A binder for this site on an AraC/XylS-type helix-turn-helix protein from Bacillales faces a mixed surface. Proline, leucine and cysteine offer nonpolar patches, but they lie among charged and polar side chains that are costly to take out of water without a suitable partner. Every structure and binding effect described here was computed, not measured.

Target sequence: MQREVRPMEEKAWAAIVGCDPTYDGKFFYGVVTTGIFCRPSCKSKTPKKEHVRLFHSADEAVAAGFRPCKRCRPDRQARPEEEWIGEAIRFIDAHYTEPLPLRRLAALLHMSPCHLQRTFKRFAGCTPAEYIRKLRLDAAAKLLRTTNRPISDIAGRVGFASAASFSTVFQKQYGMPPSEYRKRHARLSDHTLPHSTPGG

Starting minibinder, 76 residues long: PTIEELIERLEELKKEVDSIPEDDVYERIFKIIEDYGDALTDDQADEIYNKISKIKKPSEQVEAAIELAEEYLEAQ

Computed backbone of the complex, before any changes:
Amino acid sequence: MQREVRPMEEKAWAAIVGCDPTYDGKFFYGVVTTGIFCRPSCKSKTPKKEHVRLFHSADEAVAAGFRPCKRCRPDRQARPEEEWIGEAIRFIDAHYTEPLPLRRLAALLHMSPCHLQRTFKRFAGCTPAEYIRKLRLDAAAKLLRTTNRPISDIAGRVGFASAASFSTVFQKQYGMPPSEYRKRHARLSDHTLPHSTPGG
Amino acid sequence: PTIEELIERLEELKKEVDSIPEDDVYERIFKIIEDYGDALTDDQADEIYNKISKIKKPSEQVEAAIELAEEYLEAQ
């Protein structure tokens, strides 16, 4: 009997099911029924787990008789950029409250700013700056709902240089100023006072 | 380098824009900004990069970069 499942392979399977680009370049998978190998991020139909074989490299998959998927092109060198974009996304997710100009991200990834901007937009559908801004605004919305911190303090905490720019960008994304957003969500909690019955 | 020098290089590119492949104009703007990066803050450079990413026409990309650089110069 072949040993087919280990803790590491469970993580690989989860990445395949989730089409997780953060694992691109770390491994490849072959579907034995089709003879095709893919990147973890491939958007093709998820295979049955028992039909999946893992490879450490595209060359290993080819040597085993598998052919590259035409949709995700795991054999092409241009696909390492997908791995780097995943790294960029993970870094942004962890550091979005800090200054992250394009040149800093590009230096981290050993890419030109132009190449990073163009590739990130192609992959994520938005620029790195737009992605960072969305994270900051989502974090700010959470703080507005869950704390009484001054709005200027929240702006600084989530990474905005000024409260004025924060308010403008927040209103653009949420359709109302931060102060109004807070009122509505605090009032929403008040409207659901499940344990408060004045006079009853 | 100075913002005046940056603008001068972008004006030179503007004059050449019709003789350059369209995909190359975008990259040339980035290269100019990188070469003159000490003339701009990181926020200013990023503002240019993000503005031109929303513009499809190469001549308009160069014009937008010049307009922003002129605003930065005037604000000094």

The binder began with two helices against the target. On helix 2, Tyr26, Glu27, Phe30 and Glu34 lay around the target's Pro113 and Cys114. Helix 3 ran from Asp42, paired with target Arg103, to Lys54, near target Arg133. Each mutant was built on the best design so far and compared with it.

The first mutant, S53W, had far lower predicted affinity. Ser53 on helix 3 had made a backbone hydrogen bond with target Lys121. With tryptophan the binder could not be placed reliably, perhaps because the large indole lacked room.

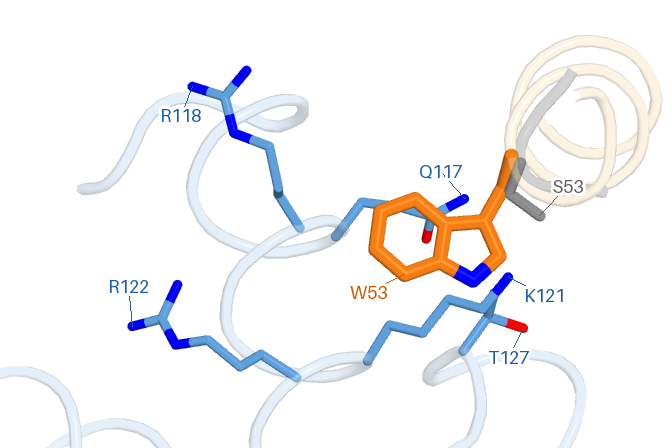
S53W overlaid on the earlier pose, with the old side chain gray, the new one orange and target residues, including Gln117 and Lys121, blue. Dashes in these pictures mark polar contacts in a single prediction; the text follows the consensus of the predictions, so the two can differ.

Y26Q was predicted to be severely damaging. The tyrosine on helix 2 had rested against target Cys114, and the glutamine mutant had no dependable binding arrangement. A flexible amide may be a poor substitute for a flat ring there.

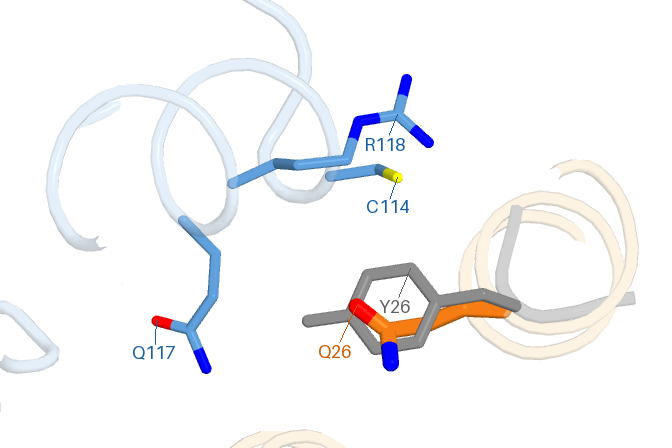
Y26Q overlaid on the earlier pose, with target Cys114, Gln117 and Arg118.

With E27D, the modelled interface deteriorated sharply. Glu27 had also touched target Cys114, and shortening it left the binder's placement uncertain. Aspartate keeps the charge, so reach or its weaker preference for helices may have mattered.

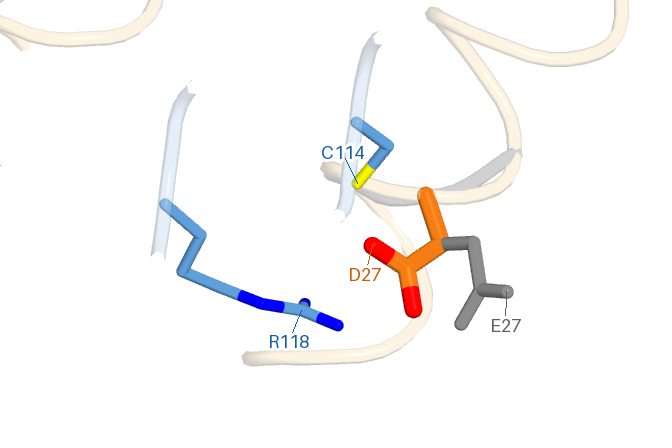
E27D on the earlier pose, beside target Cys114 and Arg118.

N50A/S53D lowered predicted affinity. On helix 3, Ala50 lost the hydrogen bond that asparagine had made to target Thr127. Asp53 gained a salt bridge to target Lys121 but sat near the like-charged Glu130, and the binder shifted. Either edit could have been responsible.

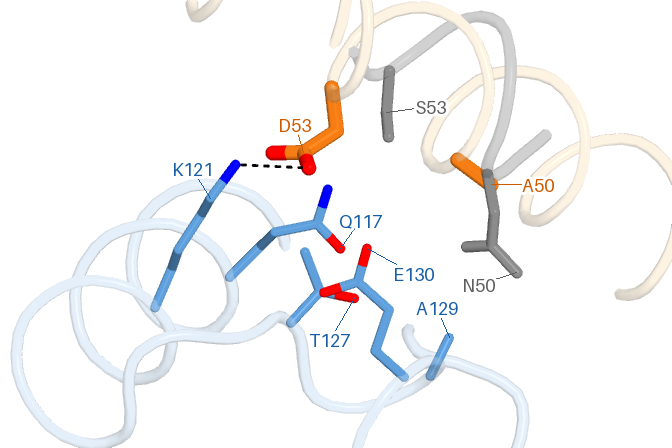
N50A/S53D with target Lys121, Thr127 and Glu130.

E27R raised predicted affinity and was carried forward. Arginine lay against target Cys114 just as glutamate had, so the contacts at this position do not explain the gain.

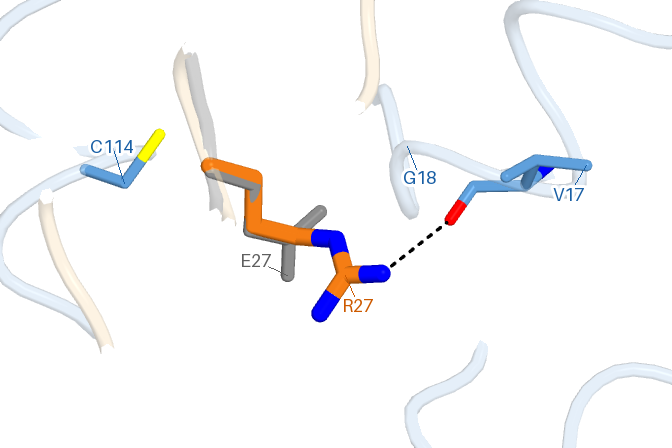
E27R with target Val17, Gly18 and Cys114, the old binder overlaid on the new pose.

R27W made predicted affinity much lower. Arg27 had met target Cys114, whereas tryptophan gave no trustworthy complex. A rigid indole may fit this spot less easily than a long, flexible chain.

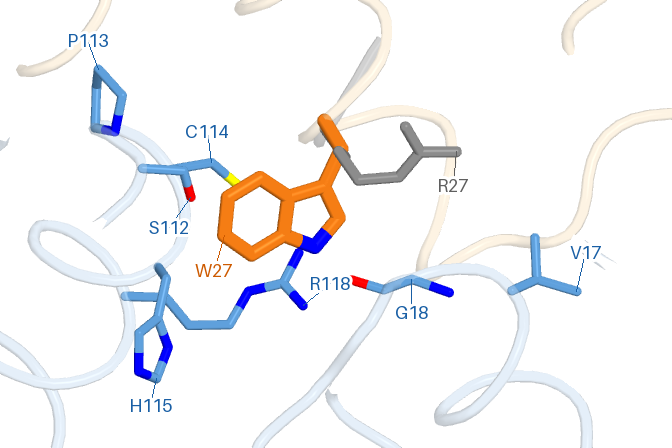
R27W on the earlier pose, near target Cys114, His115 and Arg118.

The modelled interface deteriorated greatly with D24R/D46P, which left the docking uncertain. Asp24 on helix 2 had no lasting target contact, but Asp46 on helix 3 had touched target Pro101 and hydrogen-bonded to the Leu102 backbone. Proline cannot make that bond and tends to disrupt helices, making it the likelier cause, although neither edit was tested alone.

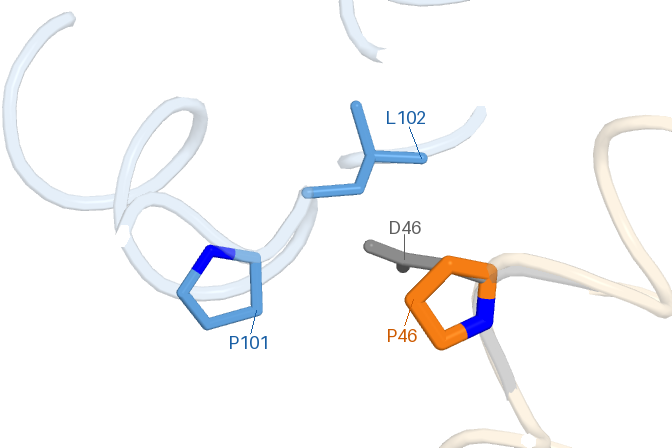
D46P on the earlier pose, with target Pro101 and Leu102.

D42S was predicted to be damaging. This helix 3 position still touched target Pro101, but its salt bridge to Arg103 became a hydrogen bond. The target arginine appears to prefer a charged partner to a neutral hydroxyl.

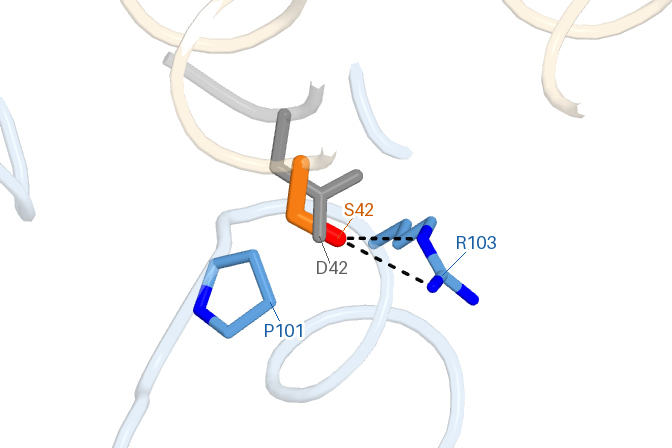
D42S beside target Pro101 and Arg103.

For Y26E/S53R, predicted affinity fell steeply. In the best design so far, Tyr26 lay against target Cys114 and Arg118, and Ser53 bonded to Lys121. The mutant could not be positioned with confidence. Losing the ring, bringing a positive charge near the target lysine, or both might explain this.

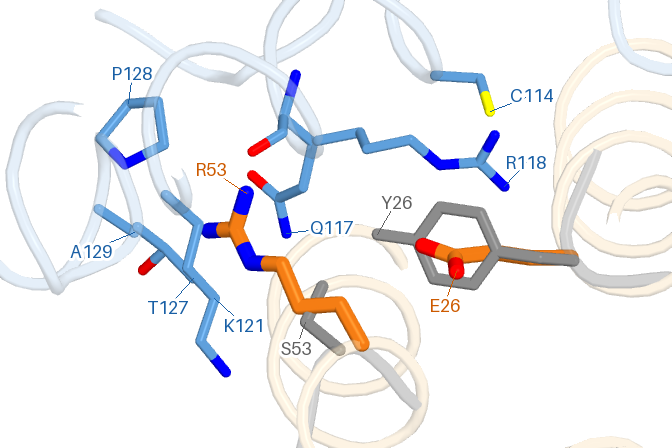
Y26E/S53R on the earlier pose, with target Cys114, Arg118 and Lys121.

Y26S gave lower predicted affinity. Serine formed a hydrogen bond to target Arg118 but gave up the ring's close fit against that residue and Cys114. The new bond apparently did not repay the lost surface.

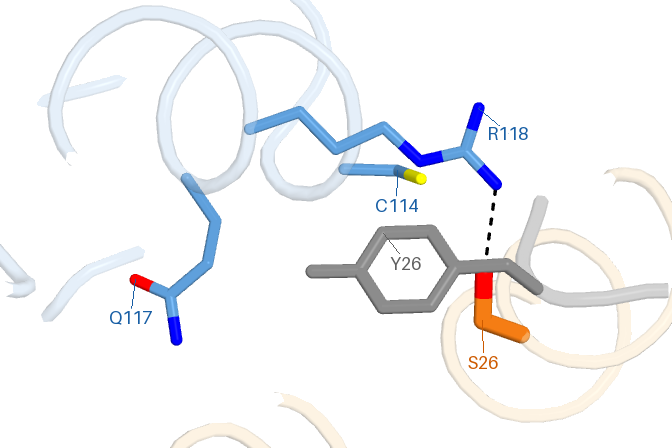
Y26S with target Cys114, Gln117 and Arg118.

F30L was predicted to be highly damaging. Phe30 on helix 2 had spanned target Pro113, Cys114 and Gln117, and no reliable arrangement emerged with leucine. Both side chains are nonpolar, which suggests that the ring's size and flatness mattered.

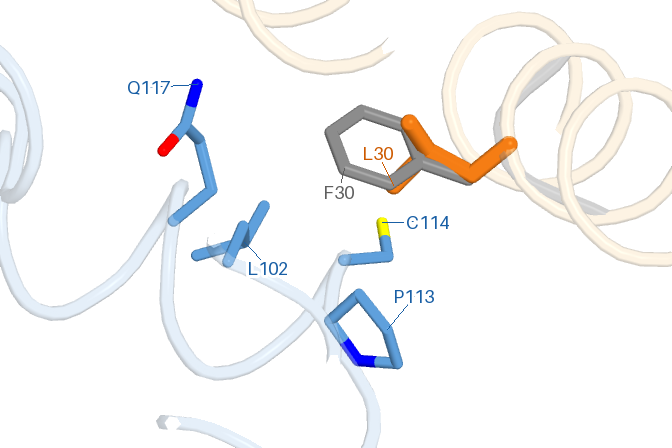
F30L on the earlier pose, with target Pro113, Cys114 and Gln117.

With R27F, the modelled interface deteriorated. Phenylalanine kept the contact with target Cys114, while a backbone hydrogen bond between binder Asp23 and target Arg118 disappeared. Whether that loss caused the decline is unclear.

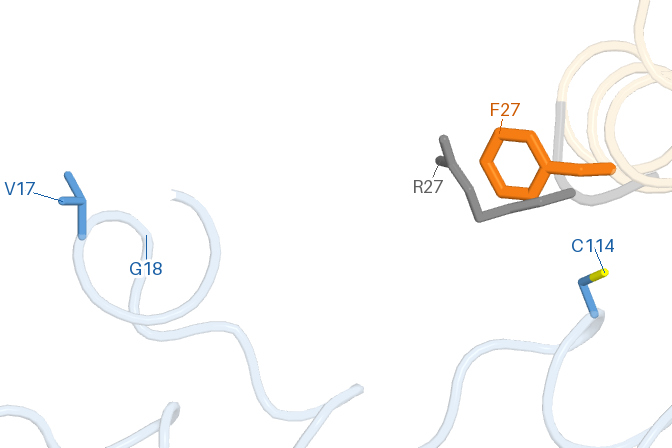
R27F near target Val17, Gly18 and Cys114.

Predicted affinity was lower for Y26D. Aspartate formed a salt bridge with target Arg118 but no longer touched Cys114. As with serine, a polar link seemed to be worth less than the ring's broad contact.

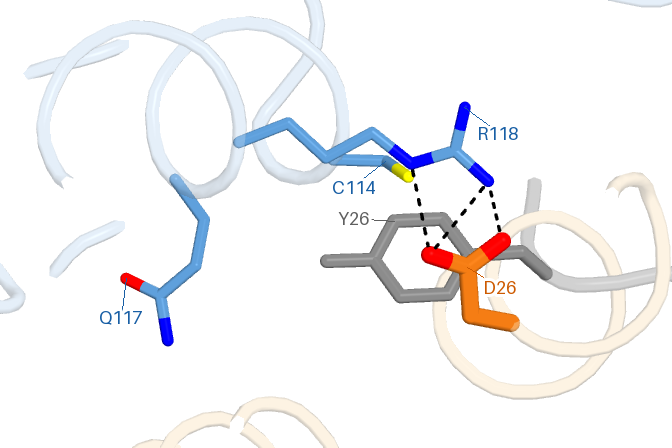
Y26D beside target Cys114, Gln117 and Arg118.

Y49N caused a large deterioration of the modelled interface. This helix 3 position kept its backbone hydrogen bond with target Gln117 but lost contact with Leu102. The binder shifted, and its Asp23 lost the bond to target Arg118. Tyrosine's contact with the leucine probably helped to seat the helix.

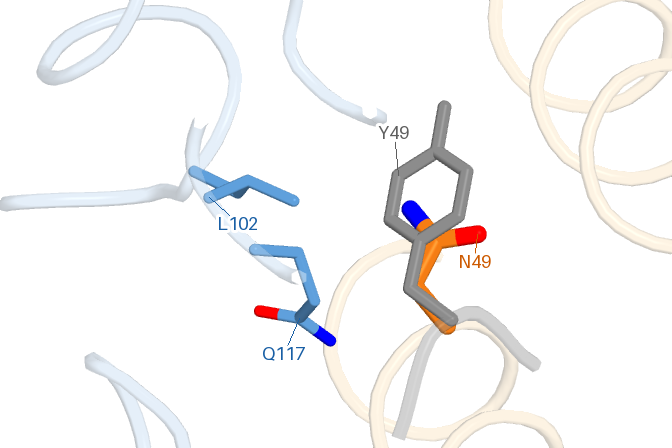
Y49N with target Leu102 and Gln117.

K54W was predicted to be advantageous and joined E27R in the best design so far. Lys54 on helix 3 had by then formed a salt bridge with target Glu130. Tryptophan instead lay against Lys121 and Glu130 and hydrogen-bonded to the latter, plausibly adding buried surface while keeping a polar link. The bond from binder Asp23 to target Arg118 vanished here too, so it appeared dispensable.

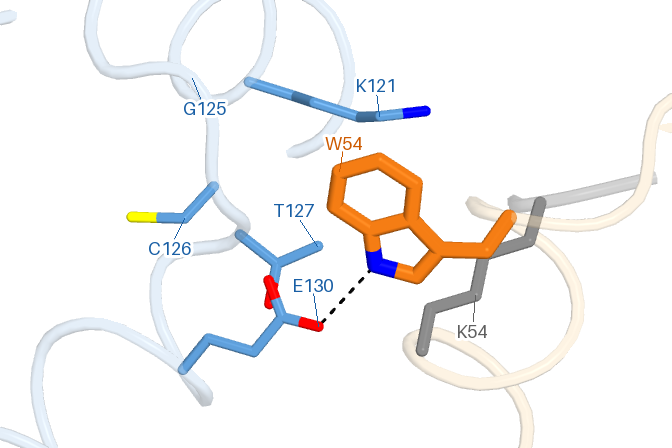
K54W with target Lys121, Thr127 and Glu130.

The modelled interface improved with L6I/Y26F, and both edits were kept. Position 6 on helix 1 had no persistent target contact before or after, and Phe26 met target Cys114 and Arg118 as tyrosine had. The hydroxyl thus seemed unnecessary, but these contacts neither explain the gain nor assign it to one edit.

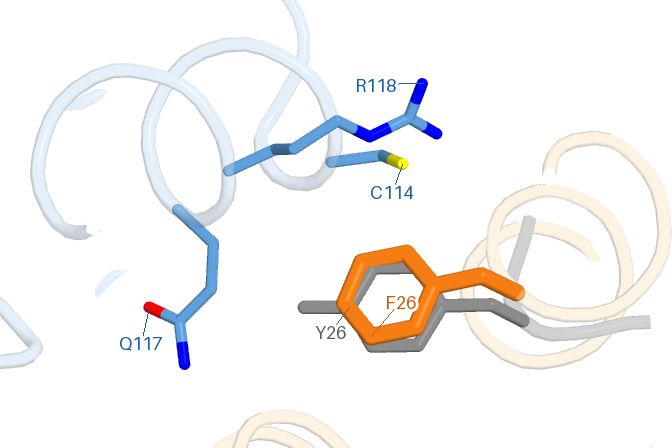
Y26F beside target Cys114, Gln117 and Arg118.

F26I/E34V had far lower predicted affinity. On helix 2, Phe26 had covered target Cys114 and Arg118, and Glu34 had touched Pro113, but the mutant's placement was unreliable. Both new residues branch close to the backbone, which shortens their reach and suits helices less well. Their separate effects remain unknown.

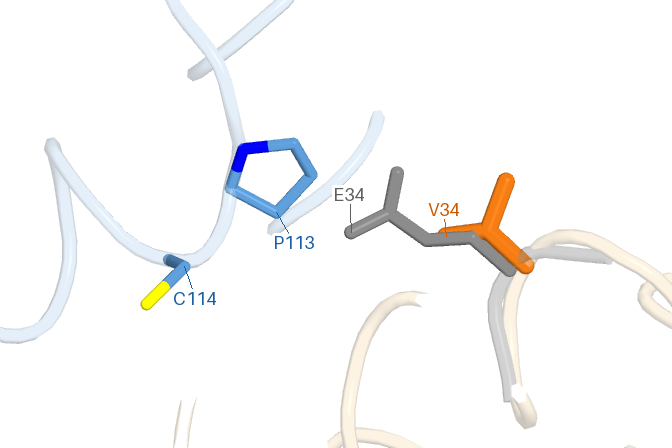
E34V on the earlier pose, with target Pro113 and Cys114.

The best design overall carried L6I/Y26F/E27R/K54W, with a confidently modelled interface and far higher predicted affinity than the start.

Final sequence: PTIEEIIERLEELKKEVDSIPEDDVFRRIFKIIEDYGDALTDDQADEIYNKISWIKKPSEQVEAAIELAEEYLEAQ

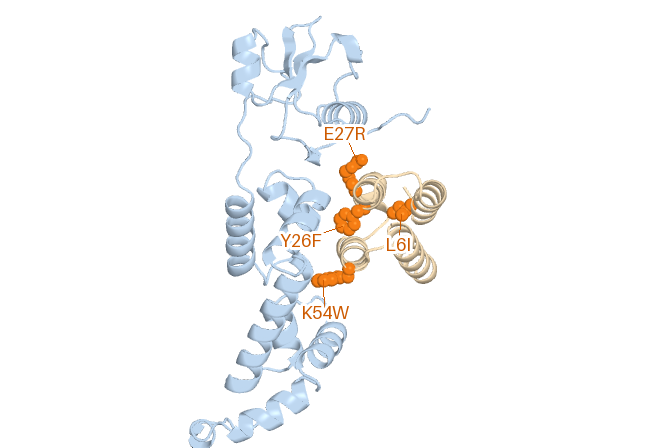
The final complex, with the target pale blue, the binder pale orange and side chains that differ from the start as orange spheres.

Against this target, the predictions favor aromatic rings supported by well-placed polar groups. On binder helix 2, that means phenylalanine at 26 against target Cys114 and Arg118, and another at 30 across Pro113, Cys114 and Gln117. Arginine fared best at 27, while Glu34, beside target Pro113, was never tested alone. On helix 3, they favor aspartate at 42 for target Arg103, tyrosine at 49 for Leu102, and tryptophan at 54 for Lys121 and Glu130. The binder's Asp46, Asn50 and small Ser53 supply hydrogen bonds, though the first two were changed only in paired edits.

The predictions argue against trading the rings at 26, 30 or 49 for smaller side chains, even when a new polar bond forms. They also disfavor aspartate or aromatics at 27, tryptophan at 53, loss of the charge at 42 and, probably, proline within helix 3.